The target is a protein containing a plectin/eS10 N-terminal domain. The site lies across helices, strands and loops, and mixes acidic side chains with aromatic and aliphatic ones. The binder is a 119-residue nanobody.

Target sequence: MPKEDRDKIHRYLFQEGVVVAKKDFNQPKHEEIDTKNLYVIKALQSLTSKGYVKTQFSWQYYYYTLTEAGVEYLRDYLHLPEHIVPGTYMQDRSATVRPQRRY

Starting binder sequence: EVQLLESGGGEVQPGGSLRLSCAASGFTVSEHGISWYRQAPGKQREWVSVIAQAGLTAYAESVKGRFTISRDNAKNTLYLQMSSLRAEDTAVYYCAKFGVSEEFVGFYWGQGTLVTVKP

The predicted pose of the binder on its target:
């Protein structure tokens, strides 16, 4: 897939930590990411095989969640400074970023 | 600080309905994906539903057609409308938001709200 489309997918995943994709090859565009739905599925499948993403499939949908190793991989891929994490993208007015650890 | 507070749980007969709420603070509900999970006694926590950043919704197969996820951006609140409830829906229900910090990777969870469907 083109580098630009892969970058869109990786940026979205880093920002949200979660991607949802319908298993529908007739759907030309992903509903949340401005790229082909197939590109999203294939990119997340590759990241899952490397341990950067966990995949759950249920009722025609893939539900992808970013792992701790995946955060470090994406930070490097996107050339982000080590202090930049997904939580720091929250607006200062909406949150003091200090996540509460829970299972 | 991200905080999530679930409410609306209770006891209901089979076939009944409940509406769960998740009041969010520390982030804007309309700008991020938020999920519902549940954990039945003696079972692992399982995904139930998600509403993604731009509004795409998805559901676990076991609840598809019976549960509806939604959000009210003015109240910064996530909802789970549950209908046609069954005994296997008995669980503690959690809303969850993914986050990362220098000290933490994973979901922020609320305290949960108990739903009991009596046989």
């Amino acid at each position: 897939m083109p580098k630009e489309d892969r970058d869109k997918i990786h940026r979205y995943l880093f920002q949200e930590g979660v991607v949802v994709a319908k298993k529908d090859f007739n759907q030309p565009k992903h509903e949340e990411i401005d790229t082909k739905n197939l590109y999203v599925i294939k990119a997340l499948q590759s990241l899952t095989s490397k341990g950067y993403v966990k995949t759950q499939f249920s009722w025609q949908y893939y539900y992808y969640t970013l792992t701790e190793a995946g955060v470090e991989y994406l930070r490097d891929y996107l050339h982000l400074p080590e202090h930049i994490v997904p939580g720091t993208y929250m607006q200062d007015r909406s949150a003091t970023v200090r996540p509460q650890r829970r299972y | 600080e991200v905080q999530l507070l679930e409410s609306g749980g209770g006891e209901v007969q089979p076939g009944g309905s409940l509406r769960l709420s998740c009041a969010a603070s520390g982030f804007t509900v309309s700008e991020h994906g938020i999920s519902w999970y549940r954990q039945a006694p003696g079972k692992q926590r399982e995904w139930v539903s998600v509403i993604a950043q731009a509004g795409l919704t998805a559901y676990a197969e076991s609840v598809k057609g019976r549960f509806t996820i939604s959000r009210d951006n003015a109240k910064n609140t996530l909802y789970l409308q549950m209908s046609s409830l069954r005994a296997e829906d008995t669980a503690v229900y959690y809303c969850a938001k993914f986050g990362v910090s220098e000290e933490f990777v994973g979901f922020y969870w609320g305290q949960g709200t108990l739903v009991t469907v009596k046989p």

Numbering runs sequentially along each chain, without an antibody scheme. All structures and binding effects described here come from computation, not measurement. Each variant makes one swap in the incumbent, the best design so far.

## Variant 1: A54N

A54N, in CDR2, seems to hurt predicted binding. The binder's Ala54 makes a backbone hydrogen bond with target Glu32. Asparagine could in principle keep that bond, but the variant has no reliable pose to show whether it does. The larger side chain may be awkward beside this target loop. The starting design remains the incumbent.

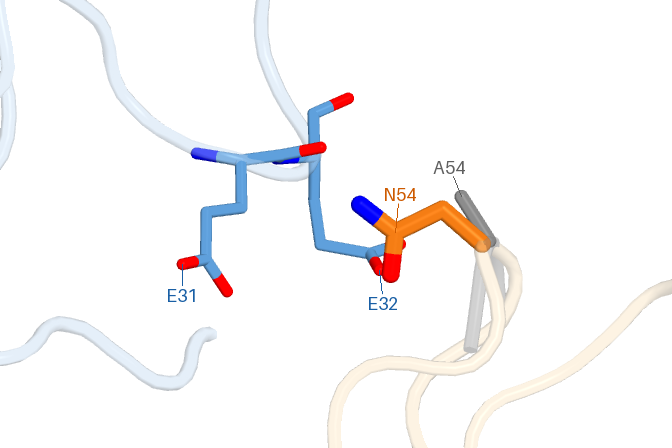
A54N is overlaid on the incumbent's pose, with the old side chain gray, the new one orange, and target Glu31 and Glu32 blue. Only one of the repeated predictions is pictured each time, with dashes for its possible hydrogen bonds; the description keeps to bonds found in a majority of the models.

## Variant 2: L56N

Per the model, L56N probably lowers affinity sharply. In CDR2, Leu56 rests against target Val20, Glu31 and Glu32 and forms a backbone hydrogen bond with Glu32. The asparagine variant cannot be placed with confidence, though an amide is plausibly a poor substitute for leucine's hydrocarbon surface against valine. Leu56 stays.

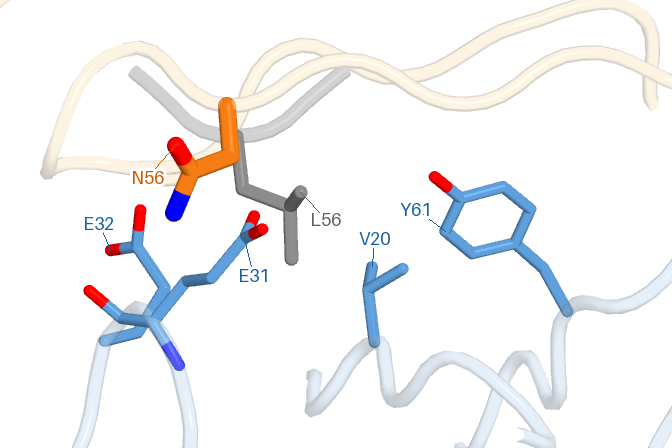
L56N is overlaid on the incumbent's pose beside target Val20, Glu31, Glu32 and Tyr61.

## Variant 3: Y59S

If the binder takes on Y59S, its engagement with the target is predicted to improve. Tyr59, in CDR2, only grazes target Ser58 and Trp59, and the new serine just brushes Ser58.

The larger changes occur elsewhere as the pose shifts. Binder Trp47 gains contact with target Gln56, and binder Ala52 moves from target Glu32 to Val20. Binder Gln53 leaves target Glu16 and hydrogen-bonds to Tyr12, while binder Gly33 loses its backbone bond to Glu16. Removing the ring may let the nanobody settle more comfortably. This variant becomes the incumbent.

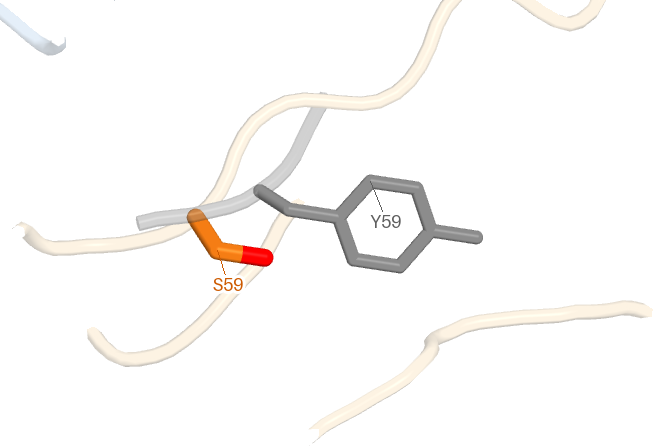
Y59S is shown with no target residue close enough to be drawn.

## Variant 4: A52V

For A52V, we'd expect much weaker binding than the incumbent's. Ala52 in CDR2 sits against target Val20, and valine reaches both Val20 and Glu32. However, the pose shifts: binder Val50 loses target Val20, and binder Gln53 loses its hydrogen bond to target Tyr12 and its contact with Glu32. The branched side chain seems to gain its own contact by displacing its neighbors. Ala52 is kept.

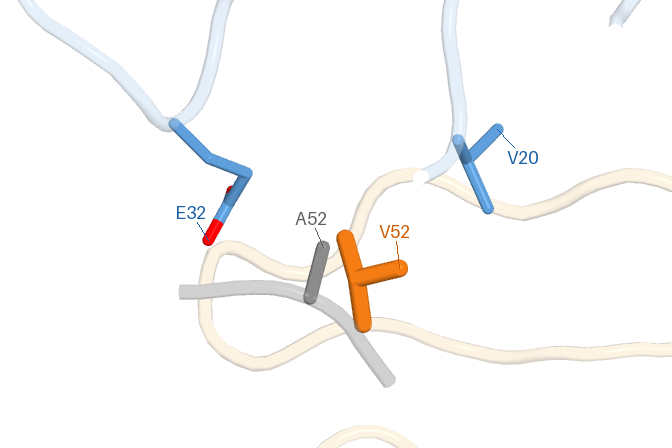
A52V is shown with target Val20 and Glu32.

## Variant 5: E102K

Modelling E102K suggests far poorer binding. Glu102, in CDR3, forms a backbone hydrogen bond with target His83, and the lysine variant yields no dependable pose. Reversing the charge could disturb the loop or its surroundings, but the backbone contact alone does not explain the loss. The swap is dropped.

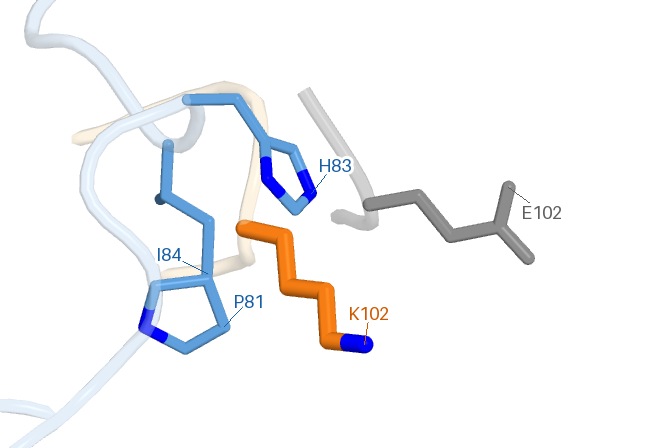
E102K is overlaid on the incumbent's pose near target Pro81, His83 and Ile84.

## Variant 6: E102G

E102G seems to hurt predicted binding badly. The fate of the backbone bond to target His83 is again unknown, because the pose is uncertain. Glycine adds flexibility, but lysine also fares poorly, so the simpler inference is that glutamate itself helps, perhaps through its charge or by supporting CDR3's shape. Glu102 stays.

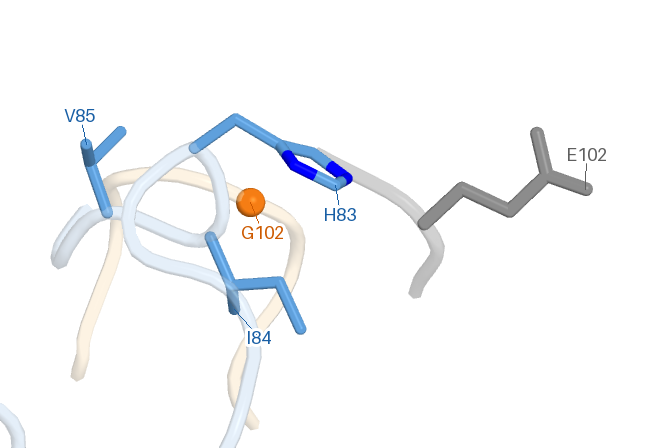
E102G is overlaid on the incumbent's pose near target His83, Ile84 and Val85.

## Variant 7: V105F

According to the model, V105F probably causes a large drop in affinity. Val105 in CDR3 nestles among target Phe14, Val71 and Ile84, while its backbone hydrogen-bonds to the backbones of Val85 and Gly87. No trustworthy pose emerges with phenylalanine. The ring is suitably hydrophobic, but may be too large for the space valine fills. The incumbent stands.

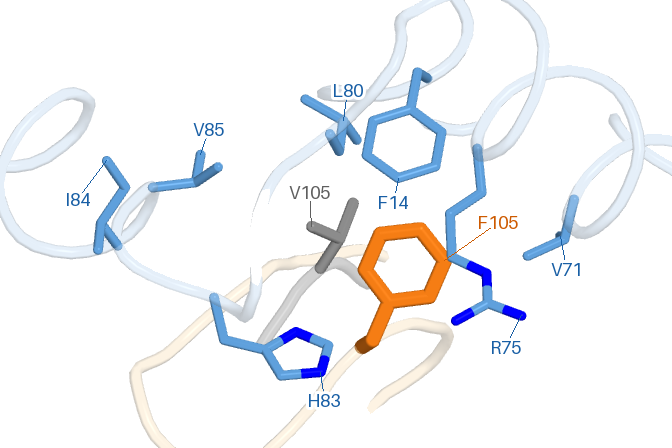
V105F is shown among target residues including Phe14, Val71, Ile84 and Val85.

## Variant 8: A58V

With A58V, modelled engagement with the target will likely be enhanced. This CDR2 position lies against target Tyr61 both before and after the swap. Since the partner is unchanged, the gain plausibly comes from valine's two extra methyl groups covering the aromatic ring more fully. The new incumbent carries Y59S and A58V.

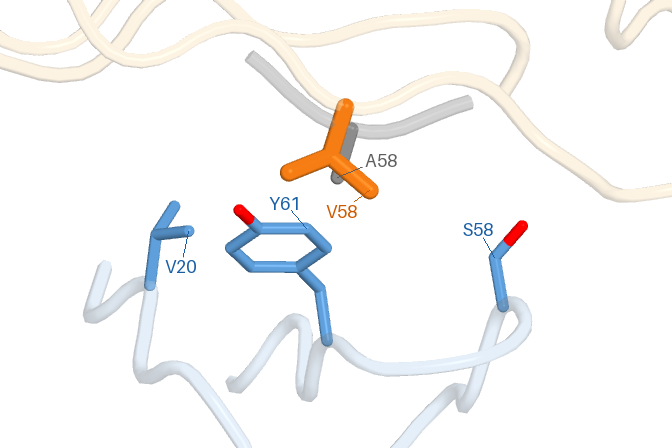
A58V is shown with target Val20, Ser58 and Tyr61.

## Variant 9: A54Y

We'd expect the A54Y variant to bind far more weakly than the incumbent. Like alanine, tyrosine contacts target Glu32 and keeps the backbone hydrogen bond to it. Yet the pose moves, separating binder Val50 from target Val20 and binder Phe107 from target Thr65. Together with A54N, this suggests that the position needs a small residue. Ala54 is retained.

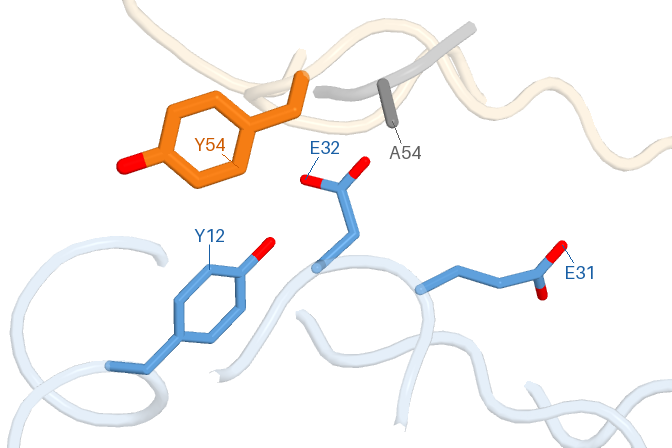
A54Y is shown with target Tyr12, Glu31 and Glu32.

## Variant 10: H32N

The calculation for H32N points to much poorer binding. His32, in CDR1, hydrogen-bonds to Glu16 on a target helix. Asparagine can also donate a hydrogen bond, but it is shorter and may not reach the carboxylate at a useful angle. Without a reliable pose, that remains an inference. His32 stays.

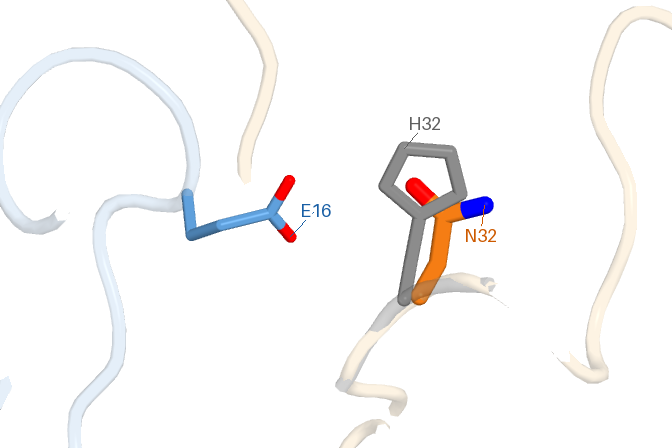
H32N is overlaid on the incumbent's pose beside target Glu16.

## Variant 11: A52K

A52K appears to do great harm to predicted binding. It replaces the methyl group facing target Val20 with a long, charged chain, and the resulting complex is uncertain. Target Glu32 offers an opposite charge nearby, but the valine and lysine variants both suggest there is little room beyond alanine. The incumbent is unchanged.

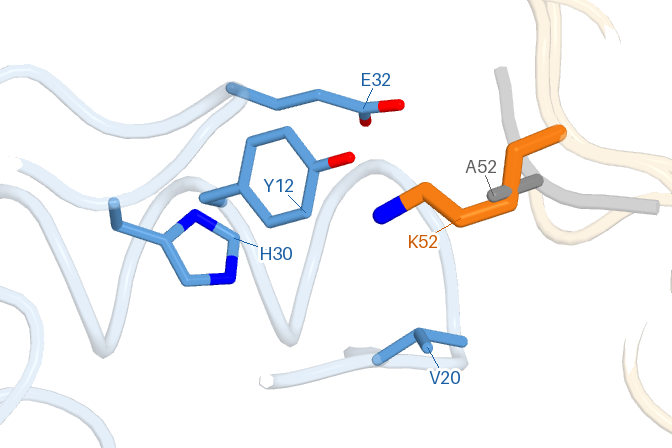
A52K is shown with target Tyr12, Val20, His30 and Glu32.

## Variant 12: Q53Y

Per the model, Q53Y probably reduces affinity substantially. Gln53 in CDR2 hydrogen-bonds to target Tyr12 and leans on Glu32. Tyrosine instead lies against Tyr12 and makes a backbone hydrogen bond with Glu32, while binder Ala52 loses contact with target Val20. The aromatic contact apparently cannot make up for glutamine's polar bond and the neighboring fit. Gln53 is kept.

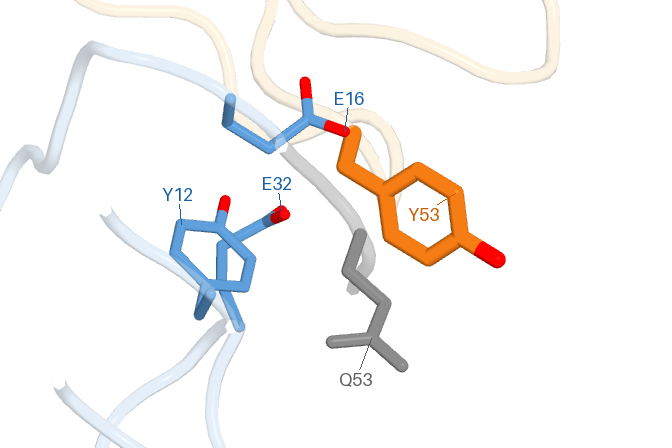
Q53Y is shown with target Tyr12, Glu16 and Glu32.

## Variant 13: V100I

If the binder takes on V100I, its engagement is predicted to be severely impaired. In the incumbent, Val100 of CDR3 sits against target Phe14 and Gln15. Isoleucine adds only one carbon, yet the model cannot settle on a pose. A very tight fit is possible, though the contacts do not explain so large an effect. Val100 remains.

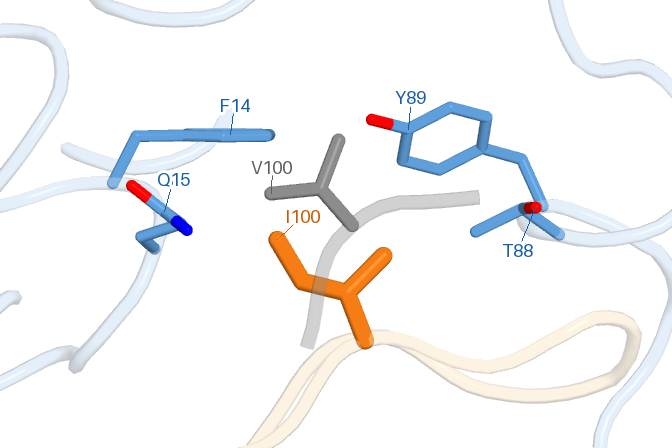
V100I is shown with target Phe14, Gln15, Thr88 and Tyr89.

## Variant 14: Y108G

For Y108G, expected binding is far weaker than the incumbent's. Tyr108 in CDR3 makes only glancing contact with target Tyr89, which hardly accounts for the result, and the glycine variant cannot be placed reliably. The ring may support the binder's own loop, which glycine would leave more mobile. The swap is set aside.

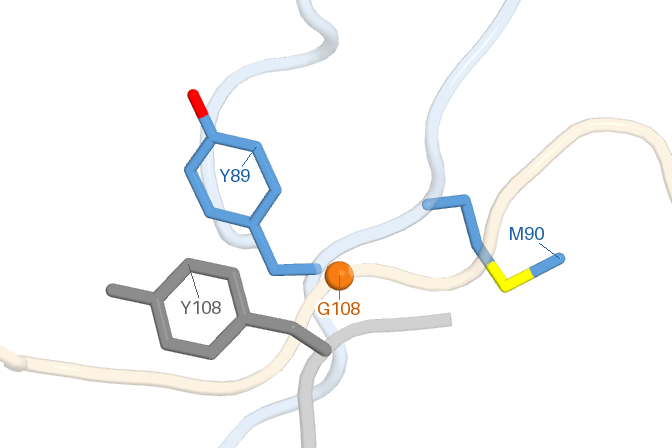
Y108G is overlaid on the incumbent's pose near target Tyr89 and Met90.

## Variant 15: V58T

Modelling V58T suggests much poorer binding. The binder's Val58 rests on target Tyr61. Threonine has nearly the same shape, with a hydroxyl replacing one methyl, so polarity is a likelier cause than size. The variant's pose is too uncertain to confirm this. Val58 stays.

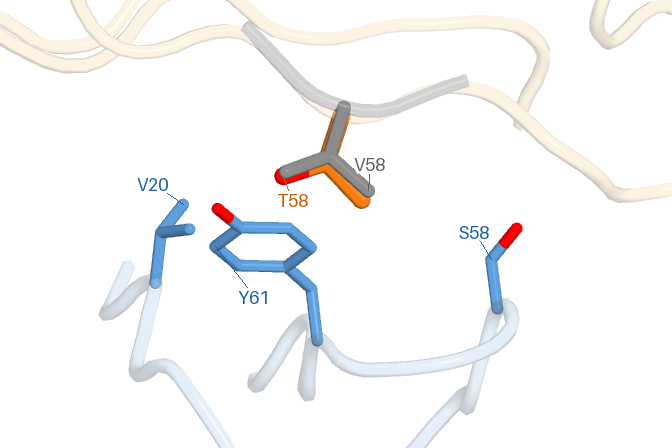
V58T is overlaid on the incumbent's pose beside target Val20, Ser58 and Tyr61.

## Variant 16: V105F with Val58 present

V105F, now made in the incumbent carrying A58V, again seems to hurt predicted binding greatly. This time there is a shifted pose to inspect. Phenylalanine keeps target Val71 but exchanges Phe14 and Ile84 for Thr67 and Glu68, and the backbone bonds to Val85 and Gly87 disappear.

Binder Glu102 gains contact with target His83, but binder Val100 loses target Gln15 and binder Phe104 loses target Gly87. The ring appears to push CDR3 out of its seat. Val105 is kept.

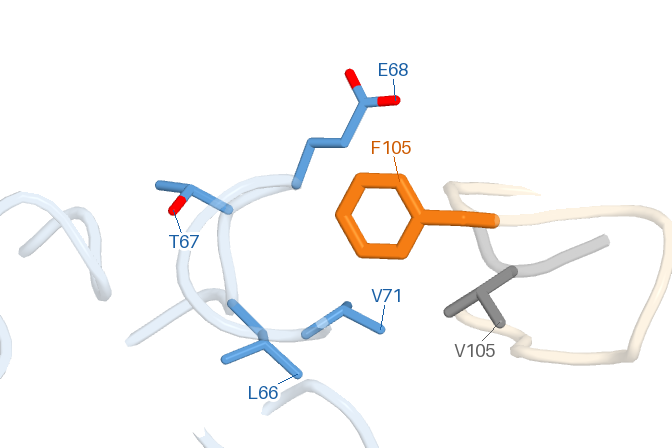
V105F is shown with the old binder overlaid on the new pose, near target Leu66, Thr67, Glu68 and Val71.

## Variant 17: V58K

By the model's estimate, V58K probably lowers affinity steeply. A flexible, charged chain replaces the compact valine against target Tyr61, and no convincing pose results. With alanine, threonine and lysine all ranking below valine, the position seems to favor a moderately sized, fully nonpolar side chain. The incumbent holds.

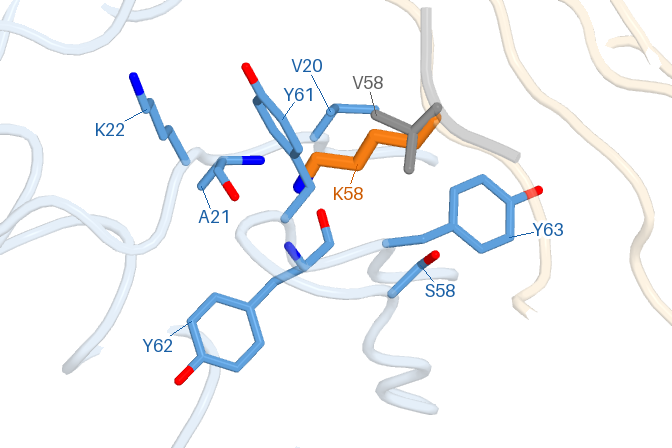
V58K is overlaid on the incumbent's pose among target residues including Val20, Lys22, Tyr61 and Tyr63.

## Variant 18: L56T

With L56T, the binder's engagement is predicted to be enhanced. In the incumbent, Leu56 contacts target Val20 and Tyr61. As the pose shifts, threonine keeps Tyr61, gives up Val20 and adds a hydrogen bond to target Glu31.

Its hydroxyl and methyl groups plausibly suit this boundary between acidic and aromatic surfaces. Asparagine fares poorly here, albeit in the starting design, so polarity alone seems insufficient. The swap is carried forward.

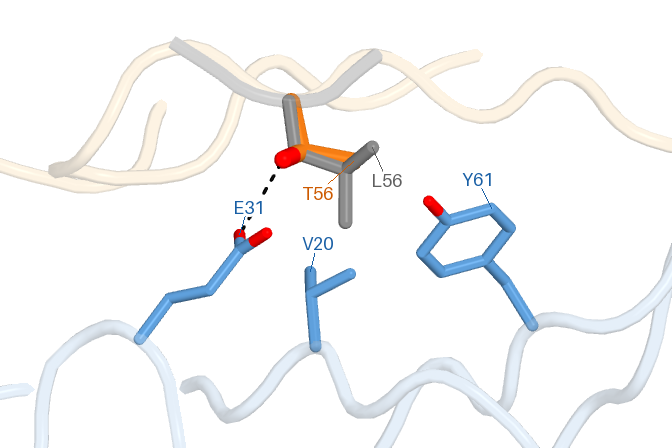
L56T is shown with target Val20, Glu31 and Tyr61.

## The design and its interface

The best design overall combines L56T, A58V and Y59S, and its predicted binding is far better than the starting design's.

Final binder sequence: EVQLLESGGGEVQPGGSLRLSCAASGFTVSEHGISWYRQAPGKQREWVSVIAQAGTTVSAESVKGRFTISRDNAKNTLYLQMSSLRAEDTAVYYCAKFGVSEEFVGFYWGQGTLVTVKP

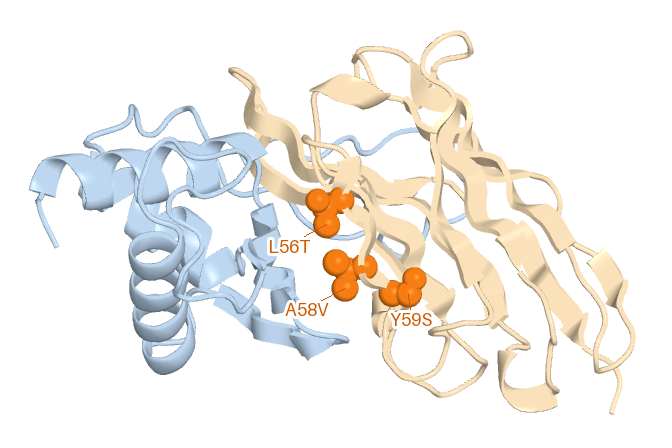
The whole final complex is shown with the target pale blue, the binder pale orange, and the side chains changed by L56T, A58V and Y59S as orange spheres.

The predictions favor a binder that covers the target's strands with aromatic and aliphatic side chains. Binder Tyr37, Trp47 and Val50 surround target Tyr63, which also hydrogen-bonds to binder Ser35 and Tyr37. In CDR3, Phe98 spans target Gln15 to Gly17, Leu66 and Val71, while Phe107 covers target Val18 and Thr65. These binder positions are not varied, so their roles rest on the modelled structure alone.

Among the varied positions, the predictions favor well-placed hydrogen-bonding groups: His32 for target Glu16, Gln53 for target Tyr12, and Thr56 for target Glu31. They favor compact, nonpolar valines at binder position 58, against target Tyr61, and at 100 and 105, around target Phe14. Small residues suit the binder's other tested CDR2 positions, with alanine at 52 and 54 and serine at 59.

The predictions argue against adding bulk at binder positions 52, 53, 54, 100 or 105, putting a polar or charged group at 58, or using asparagine at 32 or 56. They also favor keeping the binder's Glu102 and Tyr108, however modest their direct contacts appear.